Designing a minibinder for Stage V sporulation protein G

The target is Stage V sporulation protein G from Methanobrevibacter sp.: MKKPEKKTESVVKSIEVTRAKQFDNGGVVFDVVINDVTIYGCRVIEYKGGDFVSFPSRKGSDDKYYNHVYVKLTDEDSKEIISQVEKKLEE

The starting binder is: GKILKELLEKNKDLVKTIINALENAPIGTGNLLLGEYKSKKDAEIIKKVADKVVEDMKKKVKDVELYAEVEVLHDKDEGIYYLYLDIIVEEKEN

The predicted pose of the binder on its target:
Amino acid sequence: MKKPEKKTESVVKSIEVTRAKQFDNGGVVFDVVINDVTIYGCRVIEYKGGDFVSFPSRKGSDDKYYNHVYVKLTDEDSKEIISQVEKKLEE
Amino acid sequence: GKILKELLEKNKDLVKTIINALENAPIGTGNLLLGEYKSKKDAEIIKKVADKVVEDMKKKVKDVELYAEVEVLHDKDEGIYYLYLDIIVEEKEN
């Protein structure tokens, strides 16, 4: 018998992009509220013909790279955020 | 070239930051603000340094699919040039 595929449940209950800016080279930075947590300094990254949400990272005291903040997004969550970014850039 | 090698030596902290970021980036996406500069010329000089490090690291990191790009973003309102490292790490197929 085939194993059933497990669906990944979304942890995202609400999304509100609050500010977006597109720079001269087309690069995008935005801020988003996810589940009442405000995340500043997110980016949209173009990769393999698709757009991806990127969260800010930091260098730790041990010189290792860490995400400053991270939210696990489904494809649907990511598309919702990017759609709101596009809308915000049009204002 | 020769000038690039001098710039790499002058910017050892930046080089180390990029190497550590690319060696240790988890699966997924991330961005890292590498610096802020008041002039386009300064930002572009540092971007050349960062690009070289990224190029070299892409040759060393082979157990994942690694995307890494260095971008200069100009905030006209603040008069600041931001240098970002954008990272995507994916598992290799099969």

Every structure and outcome here is a computed prediction, unconfirmed by experiment.

Does Asn31Met cost us any predicted binding? Asn31, in the binder's first strand, hydrogen-bonds to the target's Gly41, Ser54, Phe55 and Ser57 and touches its Arg43. Yes, a great deal is lost. The variant cannot be placed reliably, probably because methionine lacks the amide that engages the target's backbone.

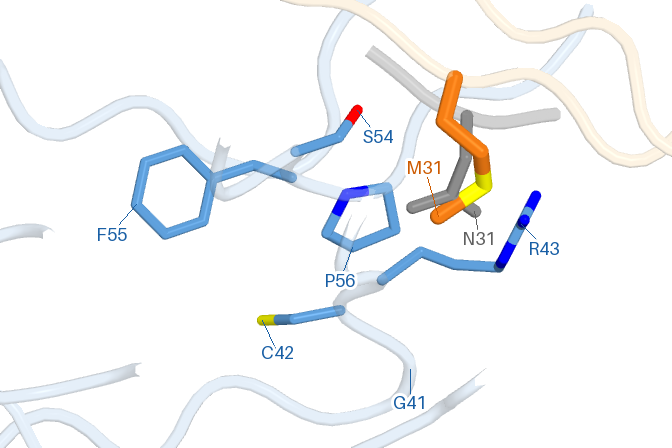
Asn31Met near the target's Gly41, Ser54 and Phe55, with the old side chain gray, the new one orange and target residues blue. The close-ups each come from a single predicted structure, whose polar contacts are dashed; the text counts only contacts that most of the models share.

Does Asn31Tyr, replacing that same hydrogen-bonding residue, reduce the binder's predicted affinity? Yes, it does. The pose is again uncertain. Tyrosine has a hydroxyl, but its ring presumably holds it too far out to stand in for a short amide.

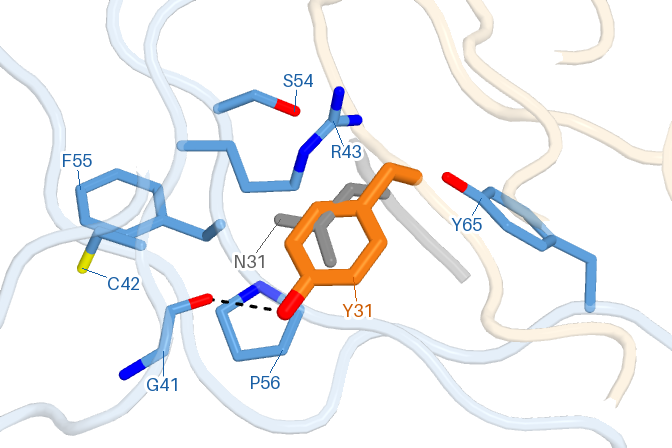
Asn31Tyr near the target's Gly41, Ser54, Phe55 and Tyr65.

Is this binder improved by His74Tyr, where a histidine in its second strand only grazes the target's Phe23 and Asp24? It appears not; predicted binding hardly changes. Tyrosine just brushes Phe23, suggesting a peripheral position. The starting design remains the baseline.

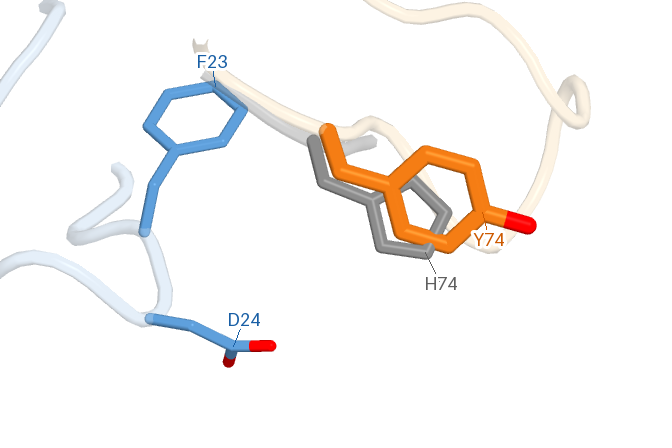
His74Tyr beside the target's Phe23 and Asp24.

Are Thr17Glu, Leu73Trp and Tyr84Gln together deleterious? The original residues, in the binder's second helix, second strand and third strand, rest against the target's Lys59, Phe23 and Arg43, respectively. Yes, severely so in the prediction. No dependable pose emerges. Tryptophan may crowd its site and glutamine gives up an aromatic face, but the effects cannot be separated.

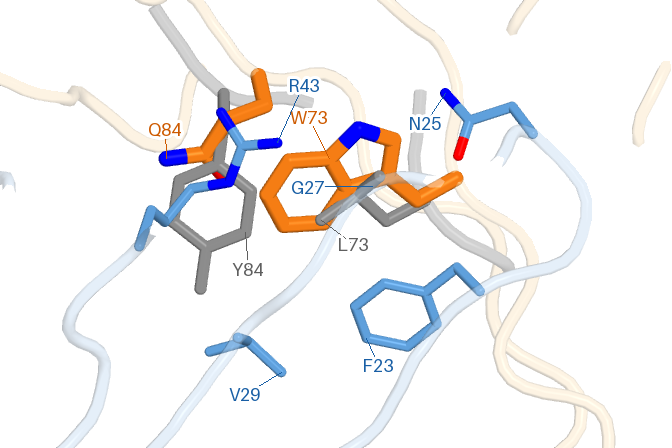
Leu73Trp and Tyr84Gln near the target's Phe23, Val29 and Arg43.

Is it true that Val72Ile would leave binding unaffected, where the binder's second-strand valine makes only glancing contact with the target's Asn25? Yes, predicted binding is essentially unaffected. Isoleucine, a similar branched hydrophobe, makes the same faint contact and is not kept.

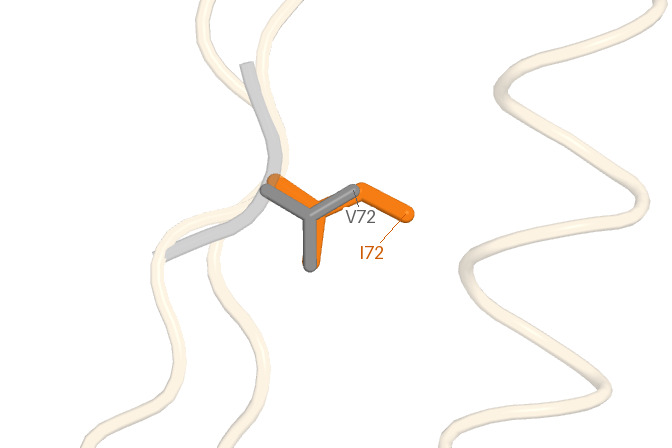
Val72Ile, with no target residue close enough to be drawn.

Does Tyr67Lys cost us anything? Tyr67, in the binder's second strand, lies against the target's Ile45 and Tyr47. Yes, predicted binding is lost. The placement becomes doubtful, and a flexible, charged lysine is probably a poor cover for this hydrophobic patch.

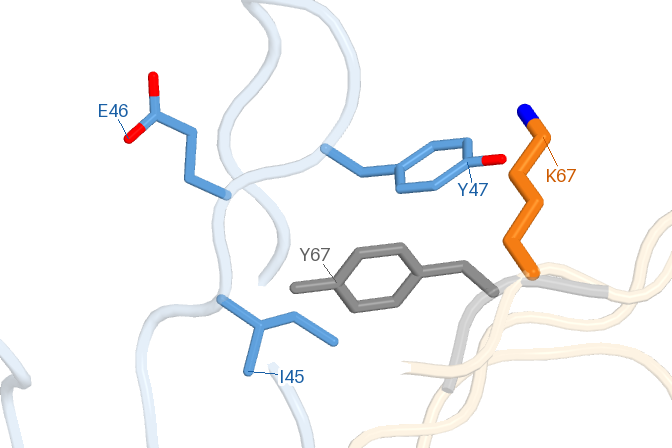
Tyr67Lys beside the target's Ile45, Glu46 and Tyr47.

Do Gly30Ser, Asn31Gln and Leu73Met reduce predicted affinity? The binder's Gly30 backbone hydrogen-bonds to the target's Ser54, Asn31 holds its network of bonds, and Leu73 meets the target's Phe23. Yes, sharply. The complex cannot be modelled with confidence. Glutamine's extra carbon may misplace the amide, though no mutation is isolated here.

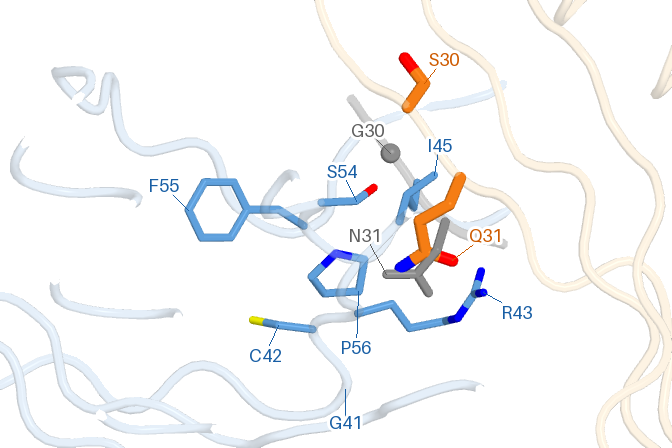
Asn31Gln and Gly30Ser near the target's Gly41, Ser54 and Phe55.

Is the binder improved by Asn24Asp, Ala25Ile and Tyr84Arg? Its Asn24, in the second helix, has no lasting partner, Ala25 in the following loop skims the target's Tyr65, and Tyr84 leans on the target's Arg43. It appears not; predicted binding worsens greatly. The pose is unreliable. Arginine facing arginine could be repulsive, but either other mutation may contribute.

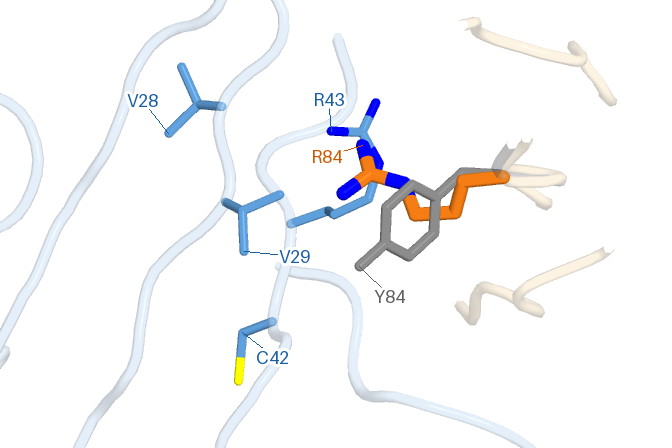
Tyr84Arg near the target's Val29 and Arg43, with the variant laid onto the earlier design's pose.

Is Ile88Thr deleterious? Ile88, in the binder's third strand, sits against the target's Ile45 and Tyr47. Yes, it is predicted to be highly deleterious. No convincing arrangement is found. Threonine keeps the branching but is smaller and polar, which likely spoils the hydrophobic fit.

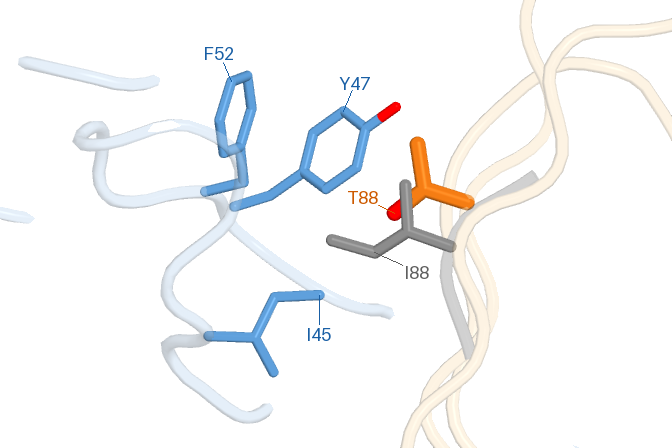
Ile88Thr beside the target's Ile45, Tyr47 and Phe52.

Is it true that Asp75Glu would leave binding unaffected? Asp75, in the binder's second strand, forms a salt bridge with the target's Lys21. Yes, predicted binding stays about level. Glutamate keeps the bridge and lies against the target's Lys21 and Phe23, while the binder's Asp77 loses its own bridge to Lys21. Gain and loss may cancel, and the baseline stands.

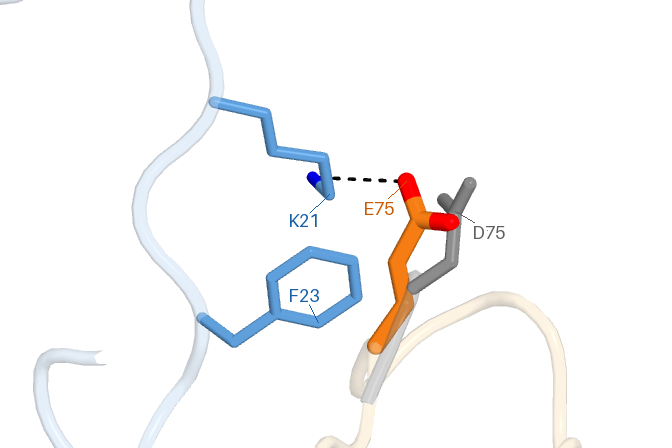
Asp75Glu beside the target's Lys21 and Phe23.

Do Pro26His, Gly30Val and Asp86Tyr cost us anything? The binder's loop residue Pro26 brushes the target's Tyr65 and Asn67, Gly30 bonds to the target's Ser54, and third-strand Asp86 pairs with the target's Arg43 while touching its Ile45. Yes, predicted binding falls steeply. With no trustworthy pose, removing the charge opposite Arg43 is only one possible cause.

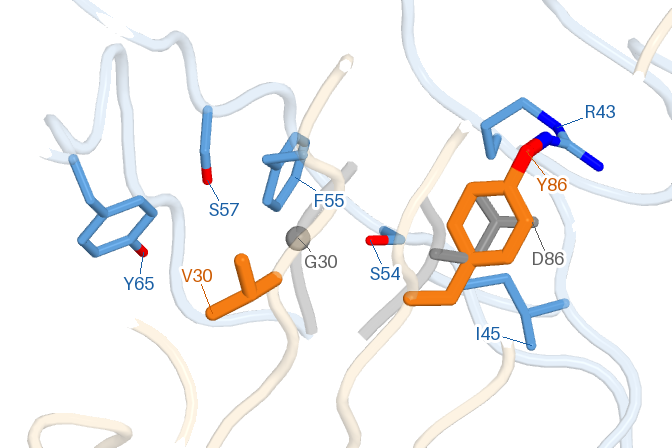
Gly30Val and Asp86Tyr near the target's Arg43, Ile45 and Ser54.

Do Leu32Lys, Asp77Ile and Ile88Leu reduce predicted affinity? The binder's first-strand Leu32 nestles against the target's Ser57, Arg58 and Tyr65, its loop residue Asp77 pairs with the target's Lys21, and Ile88 covers the target's Ile45 and Tyr47. Yes, by a wide margin. The binder's position is unresolved. A positive charge near Arg58, a lost acid and altered branching could each be responsible.

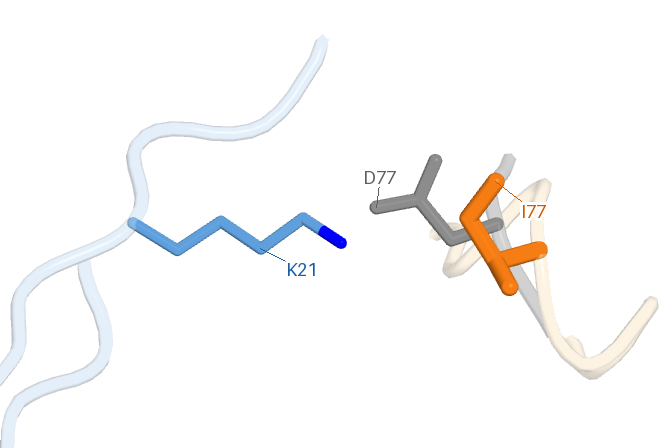
Asp77Ile near the target's Lys21, with the variant laid onto the earlier design's pose.

Is the binder improved by Asn24Gln, at the helix position where asparagine has no lasting partner? It appears so, with a large predicted gain. Glutamine lies along the target's Lys64 and Tyr65 and hydrogen-bonds to the Tyr65 backbone. One extra carbon seems to bring the amide within reach. This step sets a new baseline.

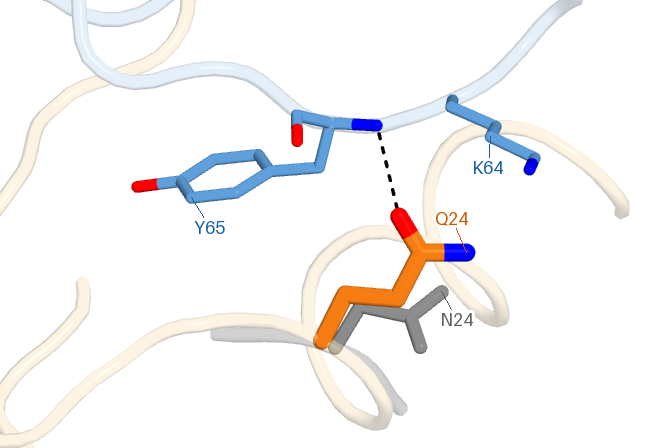
Asn24Gln beside the target's Lys64 and Tyr65.

Are Asn31Lys, Lys76Arg and Ile87Met deleterious? Alongside Asn31 and its hydrogen bonds, the binder's loop residue Lys76 pairs with the target's Asp24, and third-strand Ile87 touches the target's Tyr65. Yes, strongly so in the prediction. The docking is uncertain. Losing Asn31 is a likely cause, given the single mutations there, but the other two are not cleared.

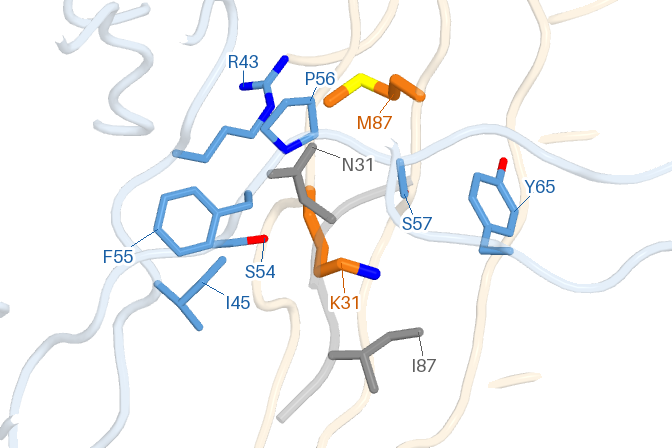
Asn31Lys and Ile87Met near the target's Arg43, Ser54 and Tyr65.

Is it true that Gly30Phe would leave binding unaffected, where the binder's glycine offers just its backbone to the target's Ser54? No, binding is predicted to drop. The ring reaches the target's Asn67 and Tyr70, and the binder gains hydrogen bonds at Thr29, Asn31 and His74. However, position 30 loses its bond to Ser54, and the binder's Ile87 leaves the target's Tyr65. Perhaps a nonpolar ring suits these polar neighbours poorly.

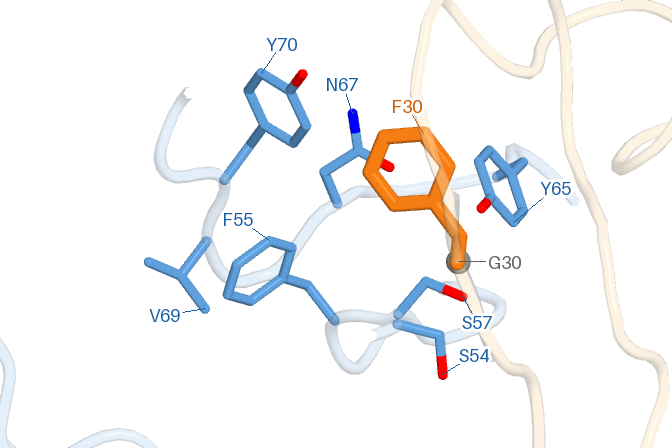
Gly30Phe near the target's Ser54, Tyr65, Asn67 and Tyr70.

Does Val72Met cost us anything, where the binder's valine only skims the target's Asn25? No, it gains predicted binding and becomes the baseline. Methionine's contact is just as faint, so the contacts do not explain why it helps when isoleucine does not.

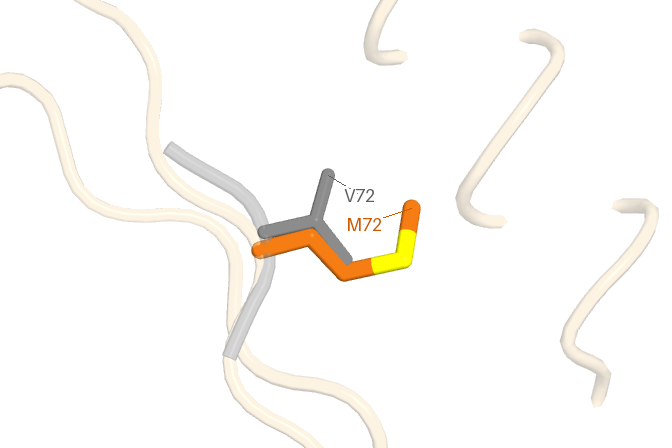
Val72Met, with no target residue close enough to be drawn.

Do Thr29Ser, Gly30His and Leu32Met, all in the binder's first strand, reduce predicted affinity? In this baseline, Thr29 bonds to the target's Val53 backbone and touches Ser54, Gly30 only grazes the surface around Ser54 and Tyr65, and Leu32 meets Arg58 and Tyr65. No, they raise it, and all three are carried forward.

Serine keeps threonine's contacts and adds backbone bonds to the target's Phe55 and Tyr70, while methionine also reaches its Ser57. Histidine bonds through its backbone to the target's Ser54, hydrogen-bonds to Tyr65 and Asn67, and rests against Tyr65 and Tyr70. A polar ring may supply what phenylalanine cannot, although this step alone cannot divide the credit.

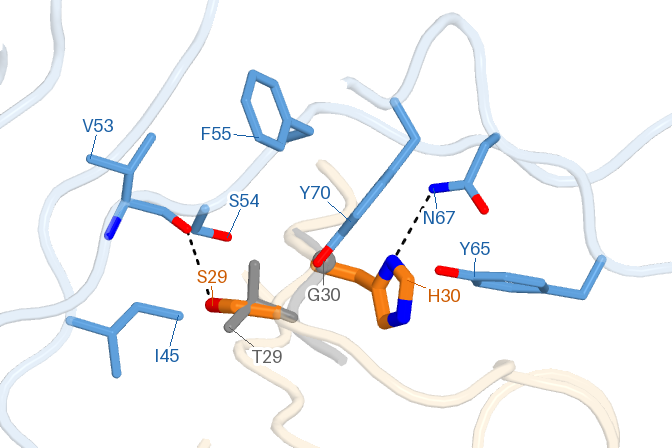
Gly30His and Thr29Ser near the target's Val53, Ser54, Tyr65, Asn67 and Tyr70.

Is the binder improved by Pro26Gln, where its proline now sits against the target's Tyr65? It appears not; predicted binding worsens greatly. Glutamine merely brushes the target's Asn67. The binder's His30 no longer lies against the target's two tyrosines, and its Ser29 loses the bond to Tyr70. Proline's rigidity probably positions the strand that follows.

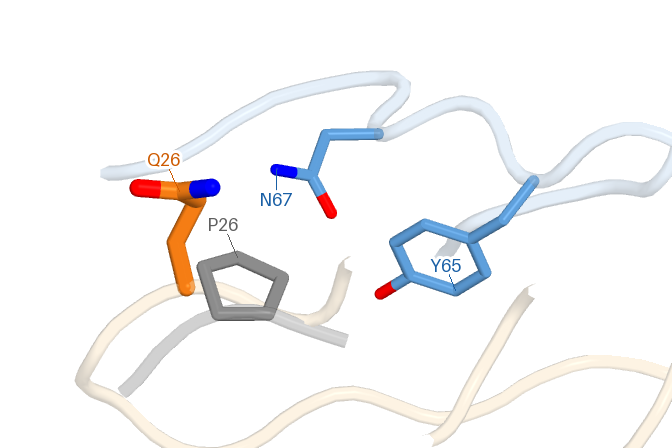
Pro26Gln beside the target's Tyr65 and Asn67.

Is His30Gly deleterious? The binder's His30 engages the target's Ser54, Tyr65, Asn67 and Tyr70. Yes, the predicted loss is large. Glycine keeps only the backbone bond to Ser54. The binder's Ser29 trades its bonds to the target's Phe55 and Tyr70 for one to Ser54, and Met32 leaves the target's Ser57. With Ser29 and Met32 present, histidine therefore matters in itself, seemingly steadying its neighbours too.

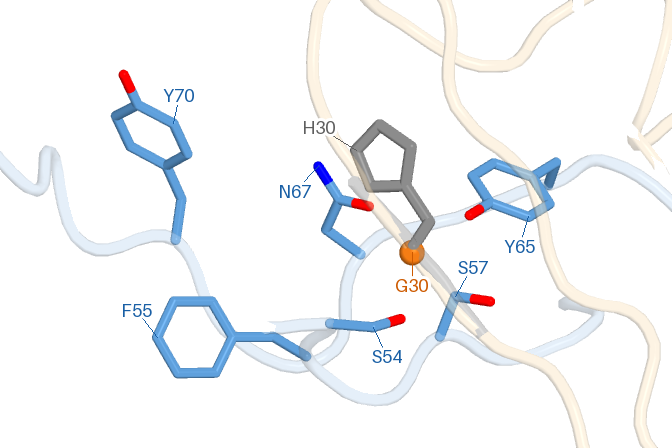
His30Gly near the target's Ser54, Tyr65, Asn67 and Tyr70.

The best design carries Asn24Gln, Thr29Ser, Gly30His, Leu32Met and Val72Met, and is predicted to bind far better than the start, with a confidently modelled interface: GKILKELLEKNKDLVKTIINALEQAPIGSHNMLLGEYKSKKDAEIIKKVADKVVEDMKKKVKDVELYAEVEMLHDKDEGIYYLYLDIIVEEKEN

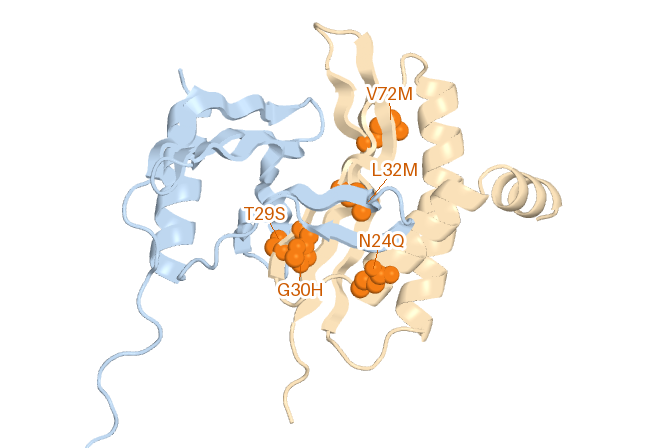
The whole final complex, with the target pale blue, the binder pale orange and side chains that differ from the start as orange spheres.

So what does this target want? The predictions favor a binder strand, at positions 29 to 32, that hydrogen-bonds along the target's Val53 to Ser57, with the short amide of Asn31 at its heart. Around the target's Tyr65, they favor a longer amide at binder position 24, proline at 26 and a polar ring, histidine, at 30. The target's Ile45 and Tyr47 call for hydrophobic cover from the binder's Tyr67 and Ile88. Methionine is favored at 72 for unclear reasons.

On less direct evidence, the predictions favor keeping the binder's Asp86 and Tyr84 against the target's Arg43, Leu73 against its Phe23, and an acid of either length at 75 facing its Lys21. They argue against replacing the binder's Asn31 or Pro26, putting glycine or phenylalanine at 30, and setting small polar or charged side chains on the hydrophobic patch.